The binder covers a stretch of strands and loops on a cupin domain-containing protein from the Terrabacteria group, a surface that mixes exposed hydrophobic side chains with polar and acidic ones. Computation supplies every structure here, along with every verdict on whether a mutation helps, harms or leaves binding alone; nothing is measured.

Target sequence: MMFKKIIIPKEELQFRQDGFDNKYLINEGSRAIGLFAISKNQEIPAQISAQDVCFFIIEGNIEVMLDDKNFNMKEGELLLIPKQTAYTVKMIEDTKFLTVRM

Starting design, a 77-residue minibinder: GLTEEELKTLEKYAKRFKKALDKRPNPKKRNFYASLSPEQLKGLVAGWSKESIELFIKYGNLTEKQKKFLEKVRDEQ

Computed backbone of the complex, before any changes:
């Protein structure tokens, strides 16, 4: 991804026929910014991140489970998940989201 | 490394993920990630713990080729 350009994140990805697309704006060992477009009813596998993770919903709706609690997230909402936390994510609708790992 | 409690929670969630995949009425949807390229898989698991990648290999309904690829990604950490 090129620096010094205005990016419109929801225009960087399209919902694909296989239901998954991603693009990293930055992907360096100590930091990453990723964009994802994932279809309704798909789930991201259970994970524990070695870094703190931010999820920001560009469009759509997801359900995040962590600490045995469900967080419903919609467009414009942001969730911070500390490193070493187990979580899962389910797409309630076709969703585009941004992640930051730091 | 992960604590025993963290691993226990991670495995609980990974098993729930597999159970949800296996319940899908359309067989093509039960192996959603099987169509992903190596680069898409690497992007998906970027920043994951080794244990998370191991459980995805175990429960993700992946092809044998994808499992071997993710084993290499896991070992590069």
């Amino acid at each position: 991804m090129m620096f010094k350009k205005i990016i419109i994140p929801k225009e960087e990805l399209q919902f694909r026929q296989d239901g998954f697309d991603n693009k990293y704006l930055i992907n360096e060992g100590s930091r990453a910014i990723g964009l994802f477009a994932i279809s309704k009813n798909q789930e991201i596998p259970a994970q524990i991140s070695a870094q703190d993770v931010c999820f920001f919903i560009i469009e759509g709706n997801i359900e995040v489970m962590l600490d045995d609690k469900n967080f419903n997230m919609k467009e414009g909402e942001l969730l911070l998940i500390p490193k070493q936390t187990a979580y899962t994510v389910k797409m309630i609708e076709d969703t585009k989201f941004l992640t930051v790992r730091m | 490394g992960l604590t025993e409690e963290e691993l226990k929670t991670l495995e609980k969630y990974a098993k729930r993920f597999k159970k949800a995949l296996d319940k899908r009425p359309n067989p093509k949807k039960r192996n959603f990630y099987a169509s992903l390229s190596p680069e898409q898989l690497k992007g998906l698991v970027a920043g994951w713990s080794k244990e998370s990648i191991e459980l995805f290999i175990k429960y993700g309904n992946l092809t044998e080729k994808q499992k071997k690829f993710l084993e290499k990604v896991r070992d590069e950490q």

Each round mutates the template, the best design so far, and is compared with it. Mutated positions always belong to the binder.

Problem: Phe32, in the second helix, rests against the target's Gln42. What comes of changing phenylalanine 32 to lysine?

Solution: Predicted affinity is lower, and the template stays. Lysine still reaches Gln42, but contacts elsewhere rearrange: the binder gains a hold on the target's Asp18 while its Arg16 leaves the target's Met65. A flexible, charged chain probably supports this edge less well than a ring.

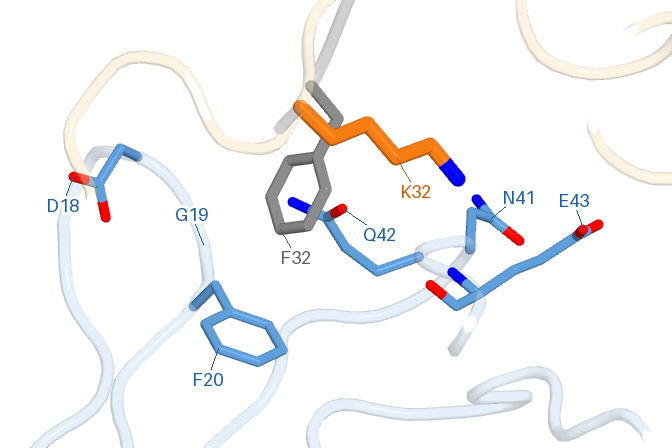
Phenylalanine 32 to lysine near the target's Gln42, with the old side chain gray, the new one orange and target residues blue. The close-ups each come from a single predicted structure, whose polar contacts are dashed; some don't hold up in repeat predictions, and the text doesn't count them.

Problem: Phe17, in the first helix, lies on the target's Glu43 and Pro45. How does phenylalanine 17 to proline fare?

Solution: It ranks far lower, with no reliable bound arrangement. Proline removes the ring and cannot donate a helical backbone hydrogen bond, so both packing and helix probably suffer.

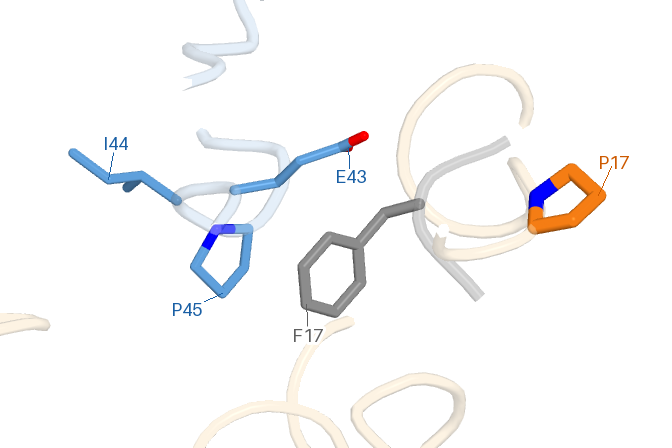
Phenylalanine 17 to proline, overlaid beside the target's Glu43, Ile44 and Pro45.

Problem: Tyr13, in the first helix, covers the target's Met65, Ala86, Tyr87 and Thr88 and hydrogen bonds to its Asp68. Leu36, in a loop, touches the target's Phe20. What if we combine tyrosine 13 to phenylalanine with leucine 36 to isoleucine?

Solution: Predicted affinity is about the same, so the template is kept. The new ring covers the same patch plus the target's Leu66, and isoleucine touches the target's Gly19 and Phe20. The hydrogen bonds to Asp68 vanish, as does its salt bridge with the binder's Lys12. These polar links seem dispensable, though added packing may be compensating.

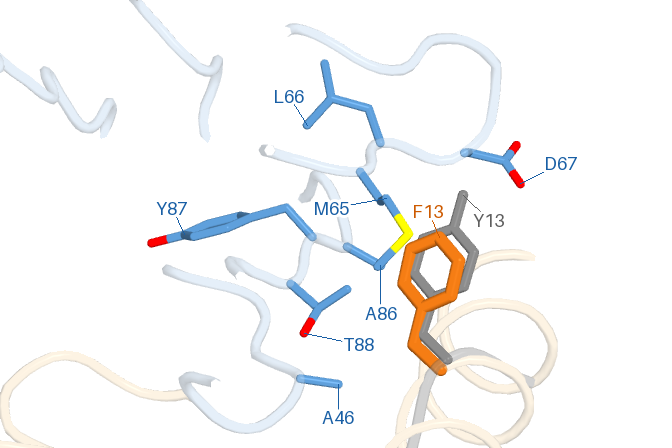
Tyrosine 13 to phenylalanine among the target's Met65, Leu66, Ala86, Tyr87 and Thr88.

Problem: Tyr13 offers both a ring to the target's Met65 patch and a hydroxyl to its Asp68. What about tyrosine 13 to arginine?

Solution: This design ranks lower. The binder shifts, and arginine settles against the target's Gln84, hydrogen bonding to its backbone. Taken with the phenylalanine result, this suggests that an aromatic ring is what holds position 13 on its patch.

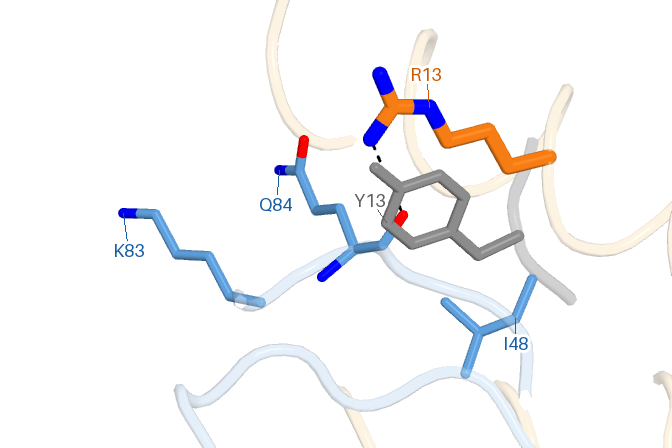
Tyrosine 13 to arginine, with the designs overlaid near the target's Ile48, Lys83 and Gln84.

Problem: Leu44, in the third helix, leans on the target's Phe20. Where does leucine 44 to histidine leave us?

Solution: Predicted affinity is much lower, and no trustworthy complex emerges. A rigid, polar ring is probably a poor substitute for leucine against this hydrophobic side chain.

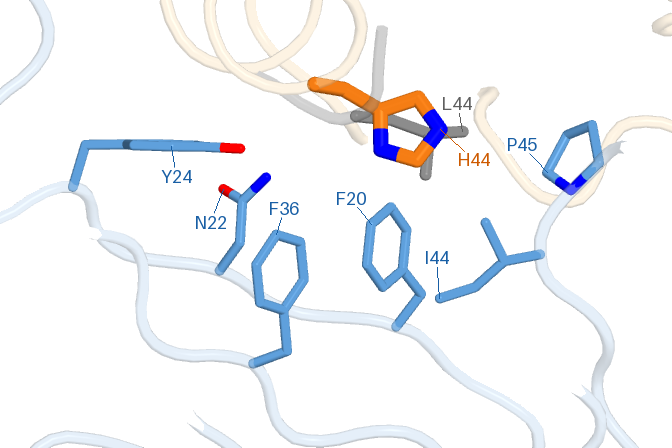
Leucine 44 to histidine near the target's Phe20, Tyr24, Phe36 and Pro45.

Problem: Leu44 meets the target's Phe20, while the binder's loop residue Ser49 touches the target's Ile48 and hydrogen bonds to its backbone. What follows from leucine 44 to isoleucine with serine 49 to isoleucine?

Solution: The pair ranks far lower, and its placement on the target is uncertain. Isoleucine branches close to the backbone, which could disturb the helix at 44 or crowd the backbone pairing at 49. Either mutation could be responsible.

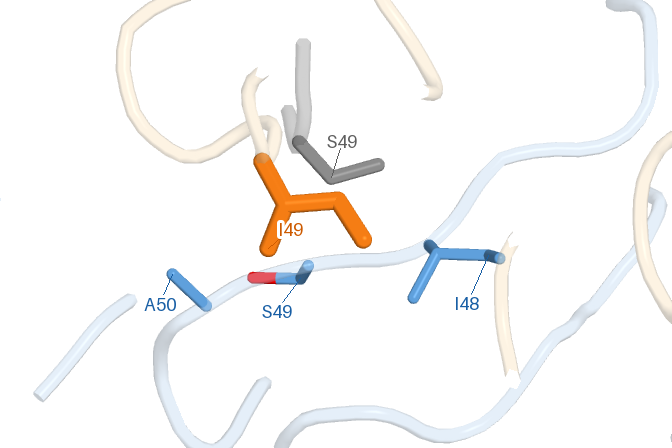
Serine 49 to isoleucine beside the target's Ile48, Ser49 and Ala50.

Problem: Ala20, in the first helix, only grazes the target's Glu43. What does alanine 20 to phenylalanine do?

Solution: Predicted affinity is higher, and this design becomes the template. The ring lies against the target's Gln42 and Glu43, and the binder's Gln40 gains a backbone hydrogen bond with the target's Asn22. The ring probably fills space that alanine leaves empty; even polar residues offer carbon stems to pack against.

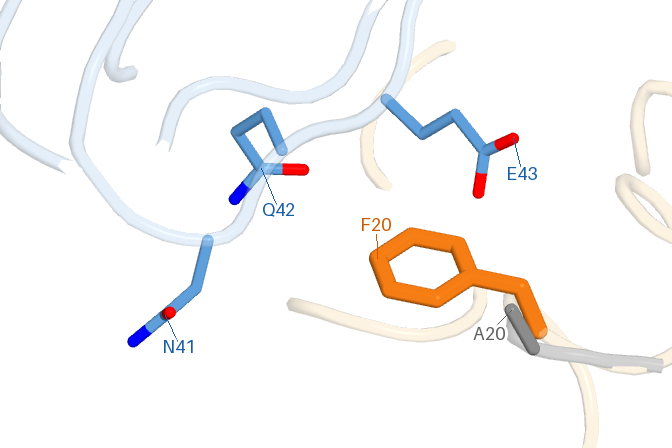
Alanine 20 to phenylalanine beside the target's Asn41, Gln42 and Glu43.

Problem: Leu2, in the opening loop, touches the target's Ile48, while Lys29, in the second helix, has no lasting target contact. How do leucine 2 to isoleucine and lysine 29 to arginine fare together?

Solution: The rank is essentially unchanged, and neither is adopted. Isoleucine keeps the target's Ile48 and adds its Gln84, while arginine finds no stable partner. Both swaps preserve the chemistry, which likely explains the tolerance.

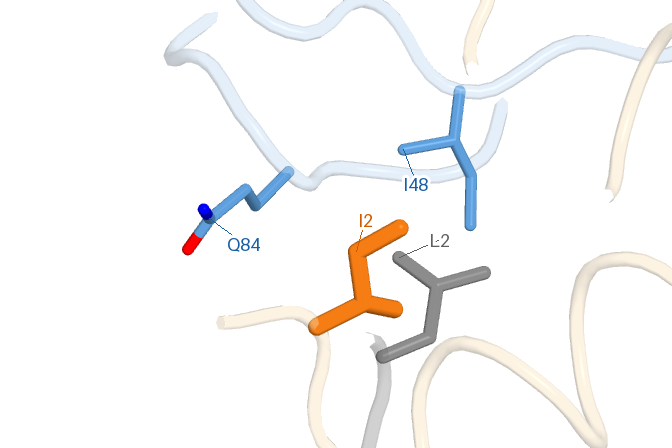
Leucine 2 to isoleucine near the target's Ile48 and Gln84.

Problem: With Lys29 holding nothing on the target, what does lysine 29 to arginine do alone?

Solution: Predicted affinity holds level, so the template stands. Arginine again makes no persistent contact. This implies that the isoleucine at position 2 is roughly neutral too.

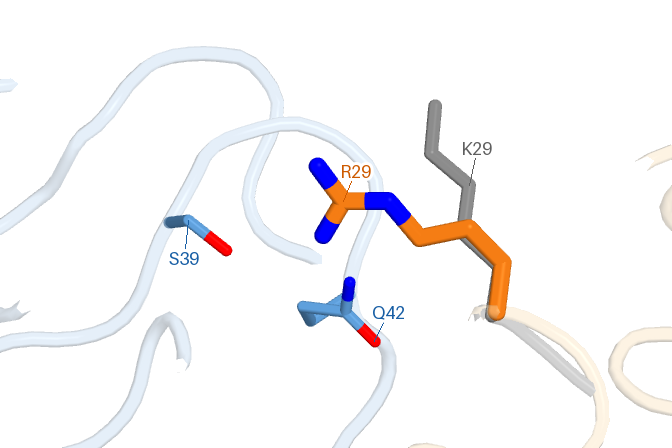
Lysine 29 to arginine, with the target's Ser39 and Gln42.

Problem: Ser52, in the fourth helix, sits against the target's Gln47 and hydrogen bonds to the backbone of its Ile48. What happens with serine 52 to arginine?

Solution: It ranks much lower. Arginine hydrogen bonds to both residues, but the binder moves, and its first helix loses contacts with the target's Ala46, Asp68 and Ala86. The long side chain probably cannot fit where serine does without displacing the binder.

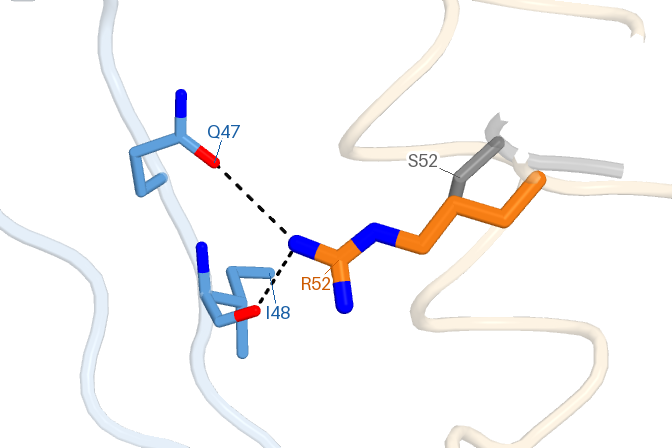
Serine 52 to arginine, with the designs overlaid at the target's Gln47 and Ile48.

Problem: The binder's Phe17 covers the target's Glu43, Ile44 and Pro45, and the binder's Phe20 covers the target's Gln42 and Glu43. What do we get from phenylalanine 17 to tryptophan with phenylalanine 20 to tyrosine?

Solution: Predicted affinity is far lower. Tryptophan gains a hydrogen bond to Glu43 but loses Ile44, and tyrosine loses Gln42. The binder's Gln40 also leaves the target's Phe20. The larger, more polar rings may fit this strand poorly, though their effects cannot be separated.

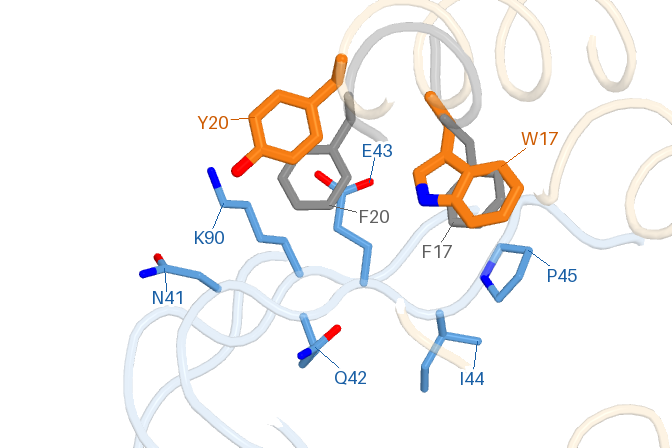
Phenylalanine 17 to tryptophan and phenylalanine 20 to tyrosine along the target's Gln42, Glu43, Ile44 and Pro45.

Problem: The binder's Phe20 rests on the target's Gln42 and Glu43, and the binder's Ser49 hydrogen bonds to the target's Ile48. How about phenylalanine 20 to methionine with serine 49 to glutamate?

Solution: This pair ranks far below the template. Methionine holds only Glu43. Glutamate keeps the backbone pairing with Ile48 and reaches the target's Ala50, but the hydrogen bond from serine's hydroxyl is gone. Losing the ring, the hydroxyl or both could account for the result.

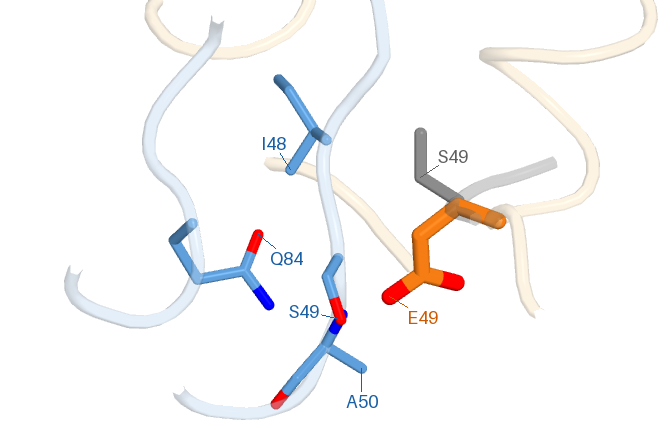
Serine 49 to glutamate near the target's Ile48, Ser49 and Ala50.

Problem: Leu10, in the first helix, nestles against the target's Ala46, Gln47 and Ile48, while the binder's Phe20 meets the target's Gln42 and Glu43. What results from leucine 10 to methionine with phenylalanine 20 to leucine?

Solution: Predicted affinity is much lower. Methionine loses Ala46, and the new leucine scarcely reaches Glu43, much like the original alanine. Packing thins at both sites, so hydrophobic character without the matching shape appears insufficient, though neither mutation is tested alone.

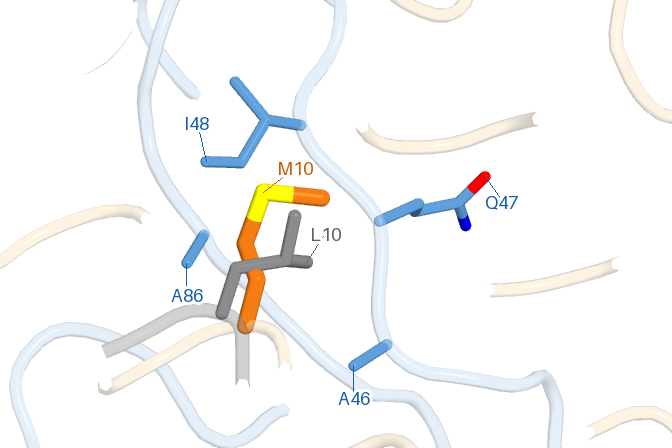
Leucine 10 to methionine against the target's Ala46, Gln47 and Ile48.

Problem: Ala14, in the first helix, just brushes the target's Ala46. What is the effect of alanine 14 to leucine?

Solution: The design ranks far lower and yields no dependable bound structure. Unlike position 20, this site probably has no spare room. A faint contact need not mean an empty pocket.

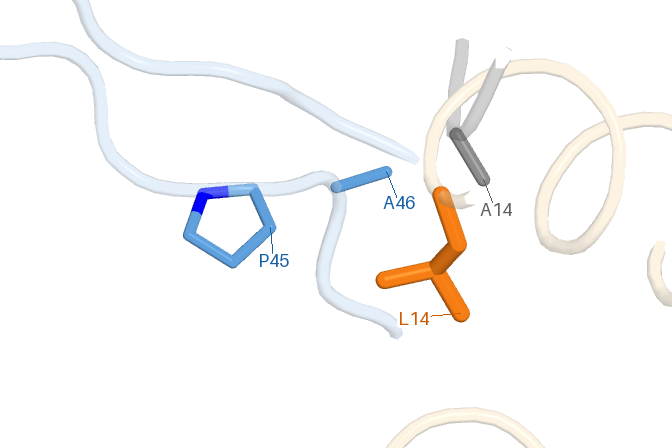
Alanine 14 to leucine beside the target's Pro45 and Ala46.

Problem: Thr9, in the first helix, touches the target's Ala86. What should we expect from threonine 9 to phenylalanine?

Solution: Predicted affinity is far lower. The ring spreads over the target's Ala86, Tyr87 and Thr88, while the binder's Lys12 and Tyr13 lose their links to the target's Asp68. Losing those links is tolerated in round 3, so the contacts do not fully explain this. The ring may crowd a patch that Tyr13 already occupies.

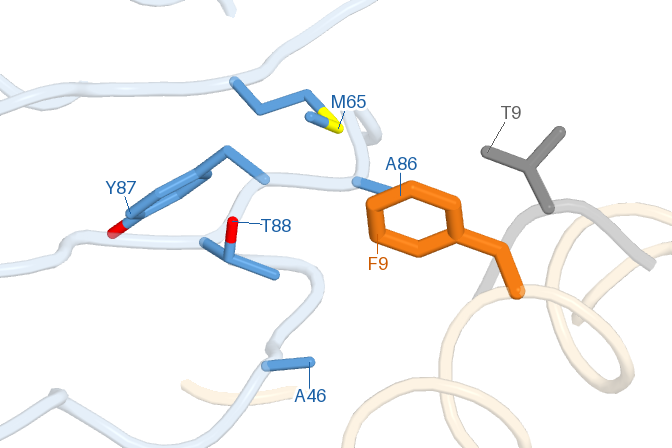
Threonine 9 to phenylalanine near the target's Ala86, Tyr87 and Thr88.

Problem: The loop residue Arg24 hydrogen bonds to the backbone of the target's Asn41, and Gly43, in the third helix, uses its backbone to bond with the target's Tyr24. How does arginine 24 to tyrosine with glycine 43 to glutamate turn out?

Solution: It ranks much lower. The new tyrosine has no settled target contact. Glutamate keeps the backbone bond, lies against the target's Tyr24 and hydrogen bonds to its Asn22, but the binder's Gln40 loses its hold on the target's Phe20 and Asn22. Glutamate may be pushing Gln40 aside, although the tyrosine could also contribute.

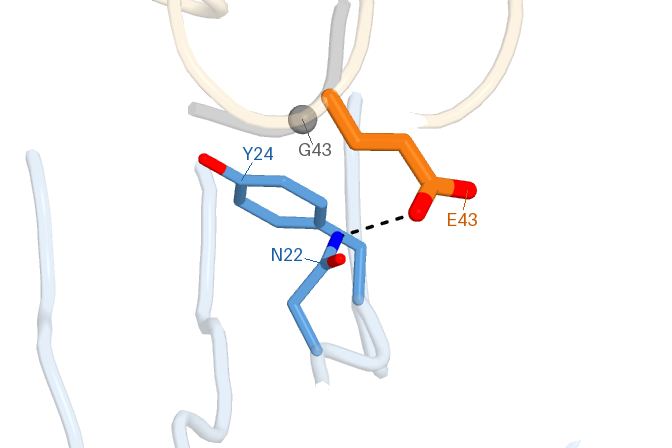
Glycine 43 to glutamate beside the target's Asn22 and Tyr24.

Problem: Arg24 bonds to the backbone of the target's Asn41, and Lys29 has no regular target partner. What do arginine 24 to serine and lysine 29 to arginine do together?

Solution: Predicted affinity is higher, and both mutations enter the template. Serine makes no lasting target contact, and arginine only skims the target's Asn41 and Gln42, so the contacts do not explain the gain. Since Arg29 alone changes little, the serine or the combination is the likely cause, perhaps by relieving crowding at this edge.

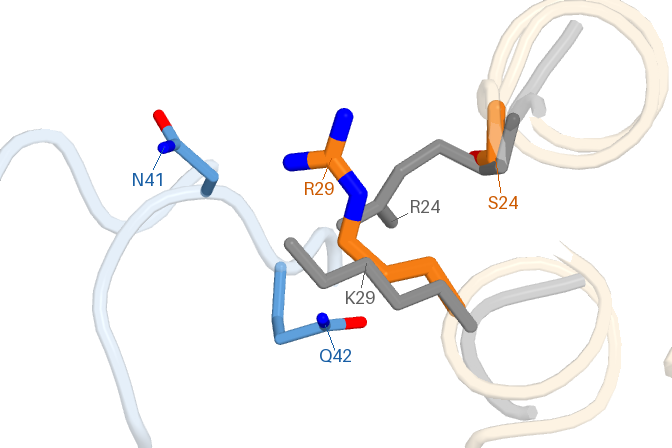
Arginine 24 to serine and lysine 29 to arginine near the target's Asn41 and Gln42.

That design is the best overall. It carries alanine 20 to phenylalanine, arginine 24 to serine and lysine 29 to arginine, ranks far higher than the start, and has a confidently predicted interface.

Final design: GLTEEELKTLEKYAKRFKKFLDKSPNPKRRNFYASLSPEQLKGLVAGWSKESIELFIKYGNLTEKQKKFLEKVRDEQ

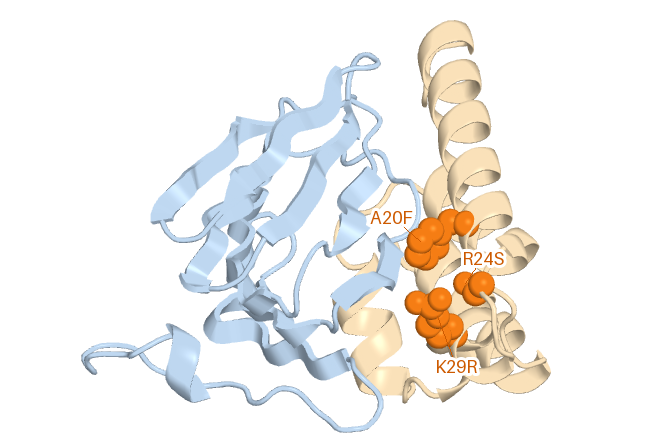
The whole final complex, with the target pale blue, the binder pale orange and the side chains that differ from the start as orange spheres.

For this target, the predictions favor closely fitted packing along the first helix: an aromatic ring at binder position 13 over the target's Met65 and Ala86 to Thr88, phenylalanines at 17 and 20 along its Asn41 to Pro45, and probably leucine at 10 against its Ala46 to Ile48. They also favor the binder's Phe32 and Leu44 around the target's Phe20, with Gln40 bonding to the nearby backbone.

Where the chains approach closely, the predictions favor small binder residues: Thr9, Ala14, Ser52 and, on the evidence of paired mutations, Gly43 and Ser49. At the edge, they prefer Ser24 together with Arg29. They disfavor proline at 17, charged or polar replacements for the packing residues, and extra bulk at the tight sites, even when that bulk brings new contacts.